# Nanobody design review: a RelE-like toxin

The target was a bacterial RelE-like cytotoxic translational repressor from a toxin-antitoxin stability system.

Target sequence: MAYTSTVKYAPMSLVEMPEFTERAEELLSEEQCYELLTHIAQNPECGDVMPGTGGVRKLRWALAGKGKRGGARVIYYYHDRHMPILLITMYPKSAKRDLSQAEKNELKKLMPVLVTTYKSRRRGER

Starting nanobody, numbered sequentially along the chain: EVQLVESGGGVVQPGGSLRLSCVASRIFASLSIYAWYRQTPGNQRDWLATITFDGGTKYADSVKGRFTVSRDNAKNTVYLQMNSLRPEDTALYYCRDEVFEYWGQGTLVTVSS

All structures and binding changes here come from a computational model judging predicted interfaces, not from measurements.

## CDR2 and the flanking loops

Step 1 swapped the binder's Ile27 to Val, Gly56 to Arg and Thr57 to Ile. Ile27 had rested on target Glu103, Gly56 had grazed target Arg121, and Thr57 had no lasting partner. The set was predicted to be harmless, and the starting design remained the reference, the best design so far. Arg56 lay against target Thr117 and Arg121 and hydrogen-bonded to the Thr117 backbone, while Val27 only brushed Glu19 and Glu103, and Ile57 stayed clear. A gain in one loop may have offset a loss in the other.

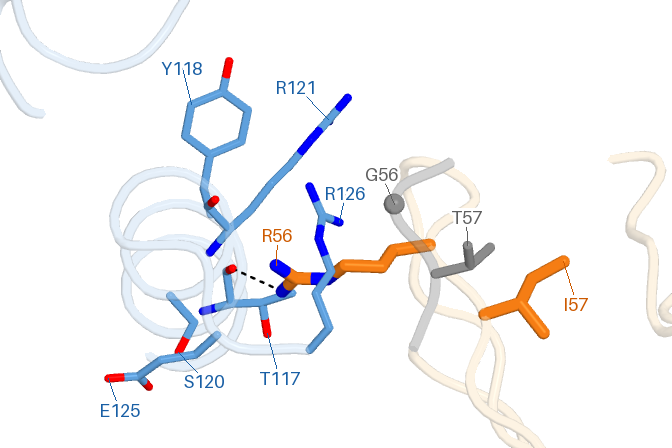
Gly56 to Arg and Thr57 to Ile near target Thr117 and Arg121, with old side chains gray, new ones orange and target residues blue. These views use one predicted model apiece and draw its polar contacts as dashes; the text counts only contacts that most of the models share.

Step 2 changed Phe53 to Val and Phe100 to Leu. The first ring had touched target Leu86 and Leu114, the second Glu106, Lys109 and Leu110. This design ranked higher and became the reference. Val53 met target Leu114 and Thr117, and Leu100 kept Glu106 and Lys109. Elsewhere, binder Phe28 gained target Leu99, and binder Ile33 gained target Val113. Smaller hydrophobic side chains perhaps let the loops settle closer, though neither swap was tested alone.

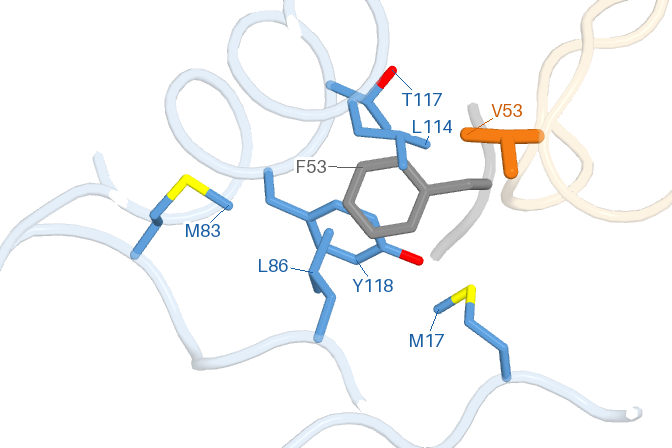
Phe53 to Val among target Leu86, Leu114 and Thr117.

## Around the target's Ile88 and Leu107

In step 3, Phe28 went to Tyr and Leu100 to Ile. Phe28 had nestled among target Ile88, Leu99, Glu103 and Leu107, with Leu100 against Glu106 and Lys109. The modelled interaction got weaker. Ile100 kept the same partners, but Tyr28 lost target Leu99, so the added hydroxyl may have suited this largely nonpolar pocket poorly.

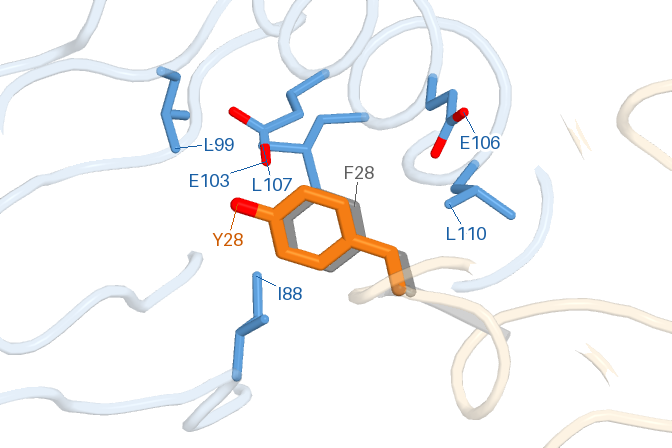
Phe28 to Tyr beside target Ile88, Leu99, Glu103 and Leu107.

Step 4 combined Arg26 to His, Asp54 to Glu and Val99 to Gln. Arg26 and Asp54 had formed salt bridges with target Glu106 and Arg121, respectively, and Val99 had touched Lys109, Leu110 and Val113. The variant ranked far lower. His26 hydrogen-bonded to target Glu106, Glu54 lay on Thr117 and Tyr118 without a bridge, and Gln99 lost Lys109. Placing a polar amide against the target's leucine and valine was one plausible cost.

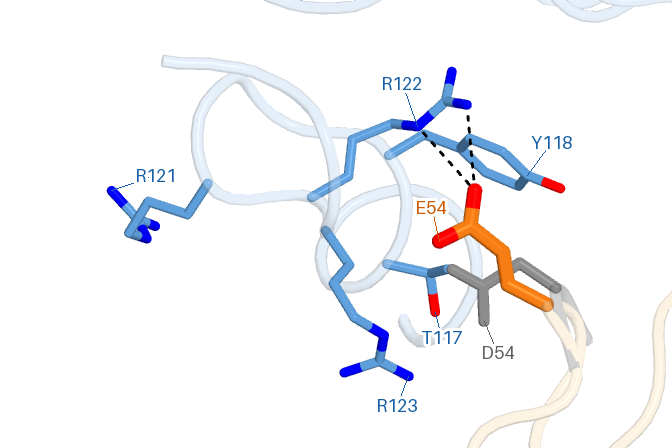
Asp54 to Glu near target Thr117, Tyr118 and Arg121.

Step 5 tried Phe28 to Val, Ser32 to Leu and Asp54 to Arg. Phe28 had filled its pocket, Ser32 had skimmed target Leu110, and Asp54 had paired with target Arg121. Together they were predicted to be very harmful. The binder could not be placed reliably, leaving the new contacts unknown. An underfilled pocket and repulsion between arginines were both possible causes.

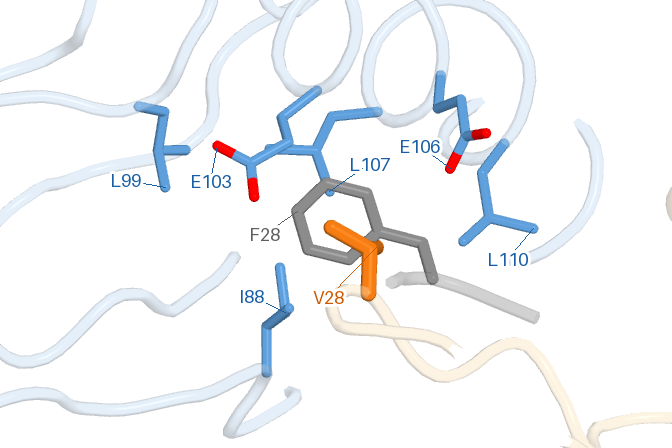
Phe28 to Val, with target Ile88, Leu99 and Leu107.

Step 6 made Phe28 to Gln, Val99 to Lys and Leu100 to Phe, at the pocket and at the CDR3 contact with target Glu106, Lys109, Leu110 and Val113. The modelled interaction became much weaker, again without a trustworthy pose. Polar side chains had replaced hydrophobic ones at 28 and 99, and the new lysine may also have repelled target Lys109.

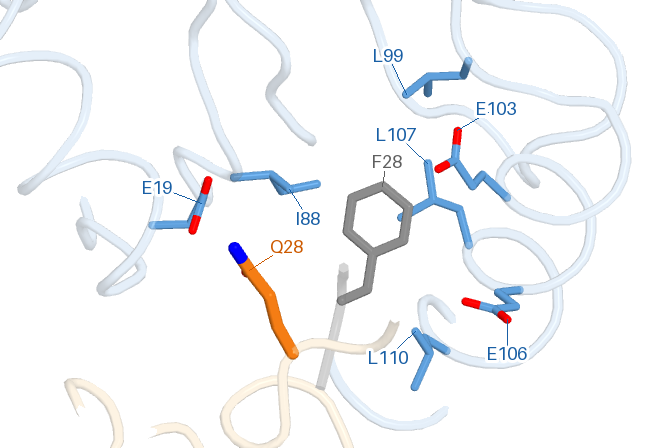
Phe28 to Gln near target Ile88, Leu99 and Leu107, with the variant laid onto the earlier design's pose.

Step 7 swapped Val53 to Thr and Tyr102 to Arg. Val53 had leaned on target Leu114 and Thr117, while Tyr102 had only brushed Glu106. The ranking was about unchanged, and the reference stood. Thr53 kept target Leu114, and Arg102 found no consistent partner. Threonine's valine-like shape probably made it an adequate substitute.

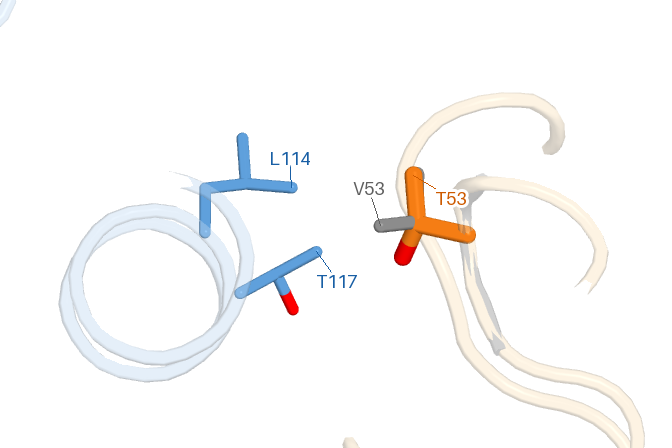
Val53 to Thr beside target Leu114 and Thr117.

Step 8 paired Phe28 to Ile, in the pocket, with Tyr102 to Phe, at the fringe of target Glu106. The design ranked much lower. Ile28 retained only target Leu107, and Phe102 made no stable contact. Binder Ile27 lost target Glu103, although binder Arg26 moved against Glu106. Hydrophobicity alone seemed insufficient at 28, where a ring could span the pocket.

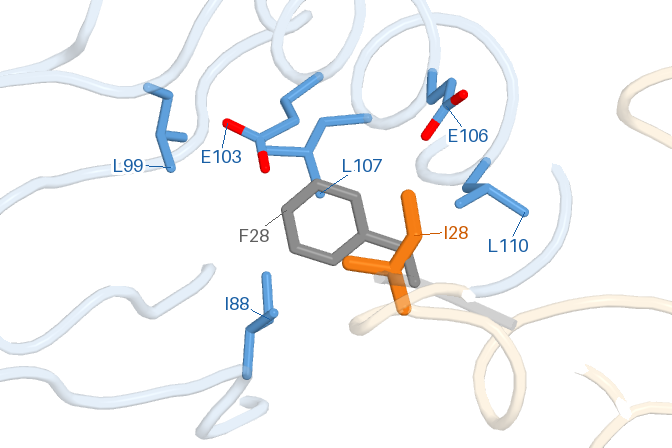
Phe28 to Ile among target Ile88, Leu99, Glu103 and Leu107.

## Facing the target's Glu106, Leu110 and Arg121

Step 9 changed Arg26 to Ile and Ser32 to Phe, residues that had bridged to target Glu106 and grazed Leu110, respectively. The pair was predicted to be strongly harmful, and no dependable pose emerged. Isoleucine offers the glutamate no polar partner, and a ring at 32 may have crowded the interface.

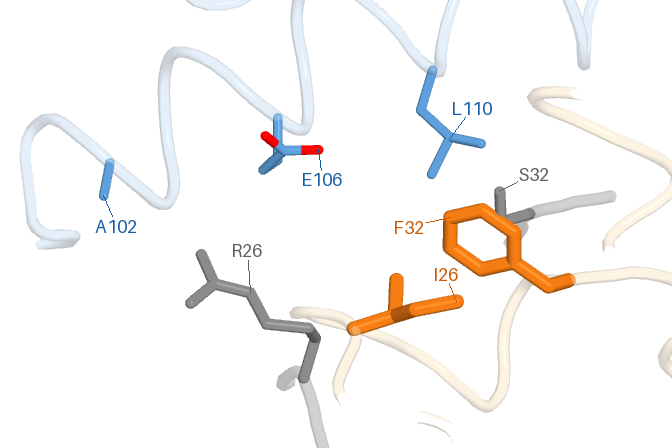
Arg26 to Ile and Ser32 to Phe near target Glu106 and Leu110.

Step 10 brought Leu31 to Met, Ser32 to Tyr and Val53 to Ile. Leu31 had touched target Met17, Leu110 and Leu114, Ser32 had just reached Leu110, and Val53 had rested on Leu114 and Thr117. The result ranked lower. Tyr32 pressed on target Leu110 and hydrogen-bonded to Glu106, Met31 traded Leu114 for Ile88, and Ile53 moved to Met17 and Pro18. Binder Ile27 gained contacts, but the Arg26 bridge vanished, as did both gains made by Phe28 and Ile33 in step 2. The added bulk apparently shifted the binder.

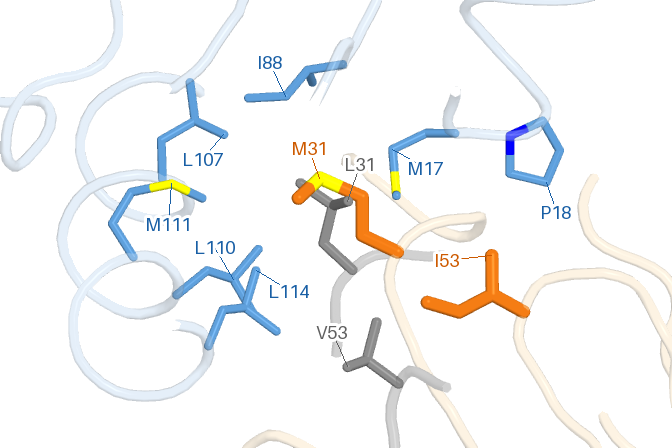
Leu31 to Met and Val53 to Ile, with target Met17, Pro18, Ile88 and Leu114.

Step 11 swapped Arg26 to Ser, Asp54 to Gln and Glu101 to Asp. The first two had held the salt bridges to target Glu106 and Arg121, while Glu101 had no regular partner. The modelled interaction got stronger, and this became the reference. Ser26 and binder Tyr102 hydrogen-bonded to target Glu106, Gln54 lay on Thr117 and Tyr118, Leu100 reached Leu110, and Asp101 stayed unengaged. Neither bridge was indispensable, and a small residue at 26 may have made room for its neighbours.

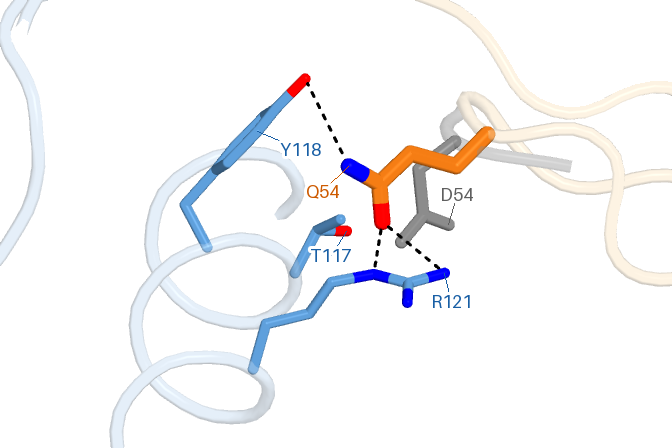
Asp54 to Gln near target Thr117, Tyr118 and Arg121.

In step 12 the swaps were Ser26 to Arg, Phe28 to Leu and Val99 to Leu. Ser26 had bonded to target Glu106, Phe28 had occupied its pocket, now including Leu110, and Val99 had touched Lys109, Leu110 and Val113. The ranking fell steeply. Arg26 restored its bridge, but Leu28 lost target Ile88 and Leu99, Leu99 of the binder missed target Lys109, and binder Ile33 lost Val113. Poorer packing probably outweighed any benefit from the charge pair.

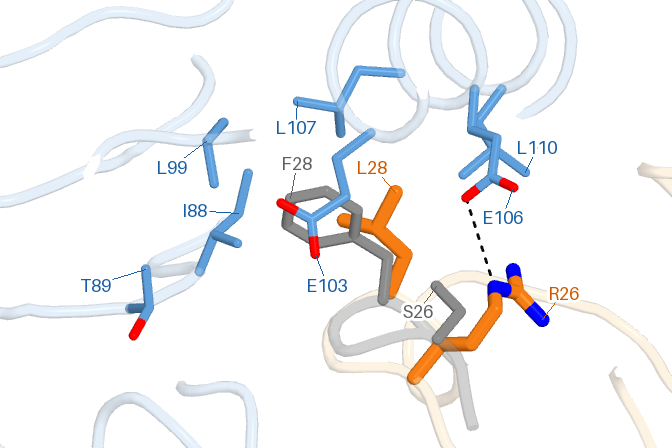
Phe28 to Leu and Ser26 to Arg, with target Ile88, Leu99, Glu106 and Leu107.

Step 13 tried Phe28 to Val, Ser32 to His and Leu100 to Gln. All had bordered target Leu110, with Phe28 also in the pocket and Leu100 on Glu106 and Lys109. The combination was predicted to be very harmful, and the pose was too uncertain to read. As in step 5, shrinking 28 while enlarging 32 may have spoiled the fit.

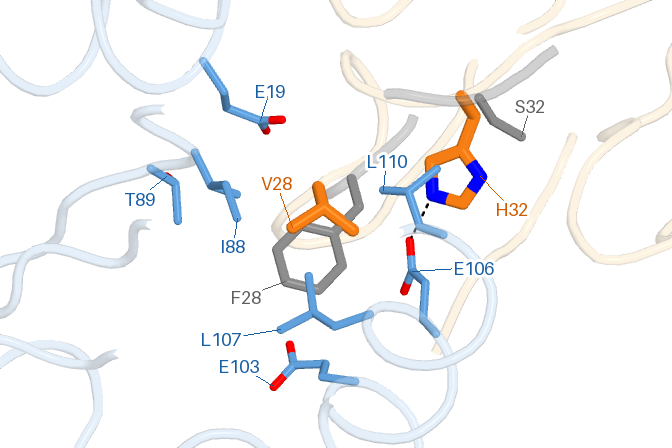
Phe28 to Val and Ser32 to His near target Ile88, Leu107 and Leu110.

Step 14 made Ser32 to Tyr, Val53 to Phe and Gln54 to Lys. Ser32 had skimmed target Leu110, Val53 had touched Leu114, and Gln54 had covered Thr117 and Tyr118. The modelled interaction weakened. Tyr32 again engaged target Glu106 and Leu110, and Phe53 added Thr117, but Lys54 sat close to the like-charged Arg121. Binder Ile33, Val99 and Leu100 all shed contacts, suggesting that crowding accompanied the repulsion.

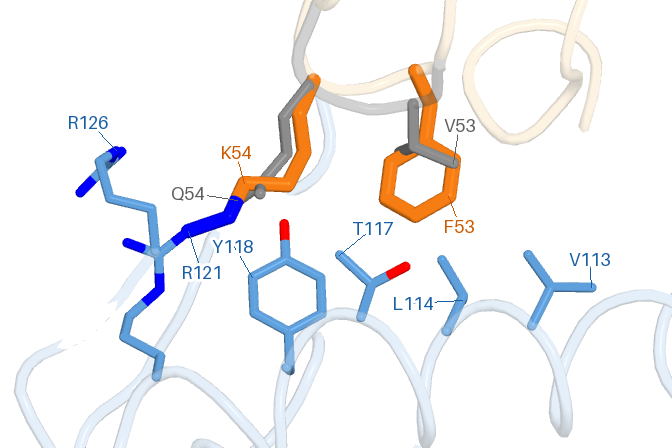
Gln54 to Lys and Val53 to Phe beside target Leu114, Thr117 and Arg121.

## CDR1, CDR3 and the target's Met17 to Glu19 edge

Step 15 swapped Ser26 to Arg and Ser30 to Ile. The serines had contacted target Glu106 and Pro18, respectively. The design ranked far lower. Arg26 bridged to Glu106 and Ile30 stayed on Pro18, so the contacts did not explain the drop.

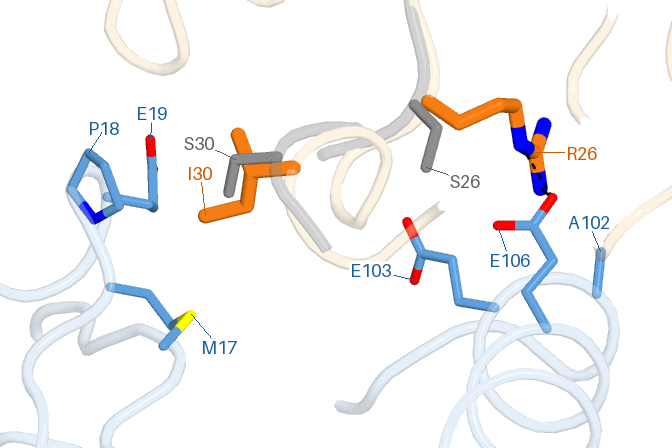
Ser30 to Ile and Ser26 to Arg near target Pro18 and Glu106.

Step 16 combined Ser26 to Glu, Leu31 to Ile and Tyr102 to Phe. Ser26 and Tyr102 had hydrogen-bonded to target Glu106, and Leu31 had lain among Met17, Leu110 and Leu114. The modelled interaction was much weaker. Ile31 kept its partners and binder Phe28 gained target Glu106, but both hydrogen bonds disappeared. Phe102 lacks the necessary hydroxyl, and Glu26 was probably repelled by the target's glutamate.

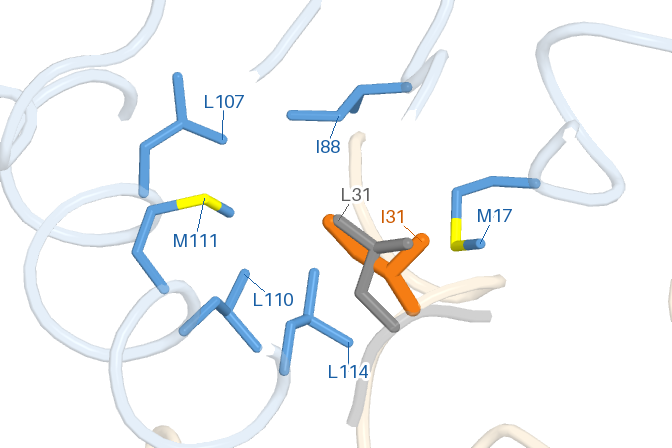
Leu31 to Ile among target Met17, Leu110 and Leu114.

Step 17 changed Val53 to Leu, Val99 to Thr and Leu100 to Val. Val53 had touched target Leu114, and the CDR3 pair had covered Glu106, Lys109, Leu110 and Val113. These swaps were predicted to be highly harmful. Leu53 exchanged target Leu114 for Thr117, Thr99 lost Lys109, and Val100 lost Glu106. The Tyr102 hydrogen bond also went, though Phe28 gained Glu106. A shorter, more polar CDR3 tip likely covered the helix less well.

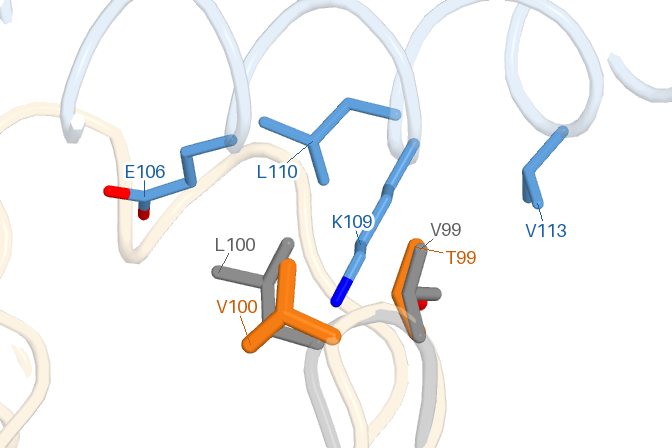
Leu100 to Val and Val99 to Thr against target Glu106, Lys109, Leu110 and Val113.

Step 18 tried Ser26 to Asn and Ser32 to Gln, where the serines had bonded to target Glu106 and brushed Leu110. This variant ranked much lower. Both amides preserved those contacts, while binder Phe28 gained target Glu106 and binder Ile33 lost Val113. Such small shifts hardly explained the loss, although extra size may have mattered.

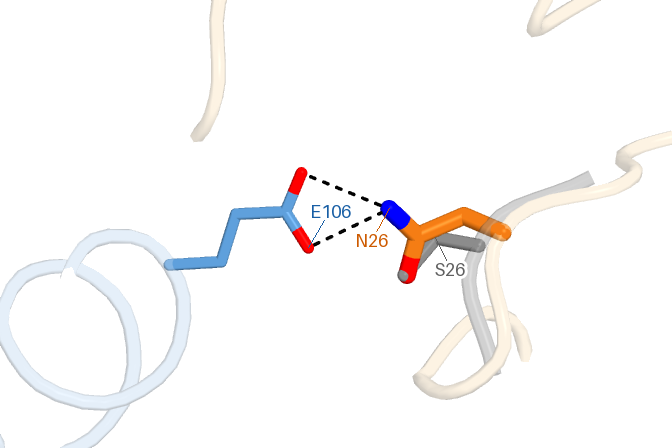
Ser26 to Asn beside target Glu106.

Step 19 swapped Ile27 to Arg, Ser30 to Phe and Gln54 to Asp. The old residues had rested on target Glu103, Pro18, and Thr117 with Tyr118, respectively. The set was predicted to be helpful and became the reference. Arg27 kept target Glu103 and formed a salt bridge with Glu19, despite nearby Arg97. Phe30 spread over target Met17, Glu19 and Ile88, and Asp54 recovered the Arg121 bridge. Arg27 and Phe28 also made backbone hydrogen bonds with target Glu106. These gains apparently outweighed the lost Ser26 and Tyr102 bonds and Leu100's contact with Leu110, but no swap was isolated.

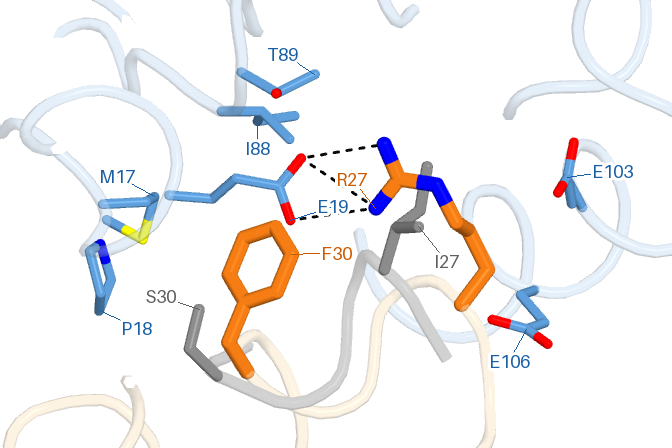
Ile27 to Arg and Ser30 to Phe near target Met17, Glu19, Ile88 and Glu103.

## The resulting complex

The step 19 design was the best overall, ranking far higher than the start with a confidently predicted interface. It carried Arg26 to Ser, Ile27 to Arg, Ser30 to Phe, Phe53 to Val, Phe100 to Leu and Glu101 to Asp.

Final sequence: EVQLVESGGGVVQPGGSLRLSCVASSRFAFLSIYAWYRQTPGNQRDWLATITVDGGTKYADSVKGRFTVSRDNAKNTVYLQMNSLRPEDTALYYCRDEVLDYWGQGTLVTVSS

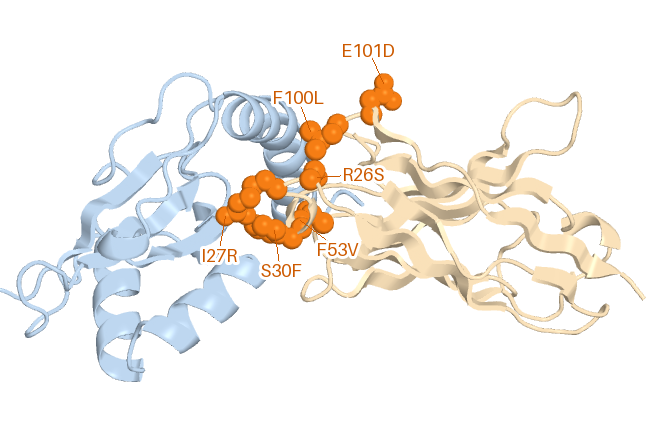
The whole final complex, with the target pale blue, the binder pale orange and side chains that differ from the start as orange spheres.

## What this target wants

The predictions favored a hydrophobic core built around binder Phe28, in the pocket of target Ile88, Leu99 and Leu107. Every design that replaced it ranked lower, though always with other swaps present. Beside it, they favored an aromatic residue at 30 over target Met17 and Ile88, and Leu31 across Met17, Leu110 and Leu114. Along the target helix, compact side chains fared best: Ile33 on Val113, Val or Thr at 53 on Leu114, and Val99 with Leu100 over the stretch from Glu106 to Val113.

At the rim, the predictions favored Arg27 toward target Glu19 and Asp54 toward target Arg121, with neutral Gln also workable at 54. Serine was preferred at 26 and 32, and a salt bridge from 26 was no guarantee of a higher rank. They disfavored enlarging 32, polar residues at 28 or 99, a positive charge at 54 and a negative one at 26. Because swaps always came in groups, each of these preferences remained an inference.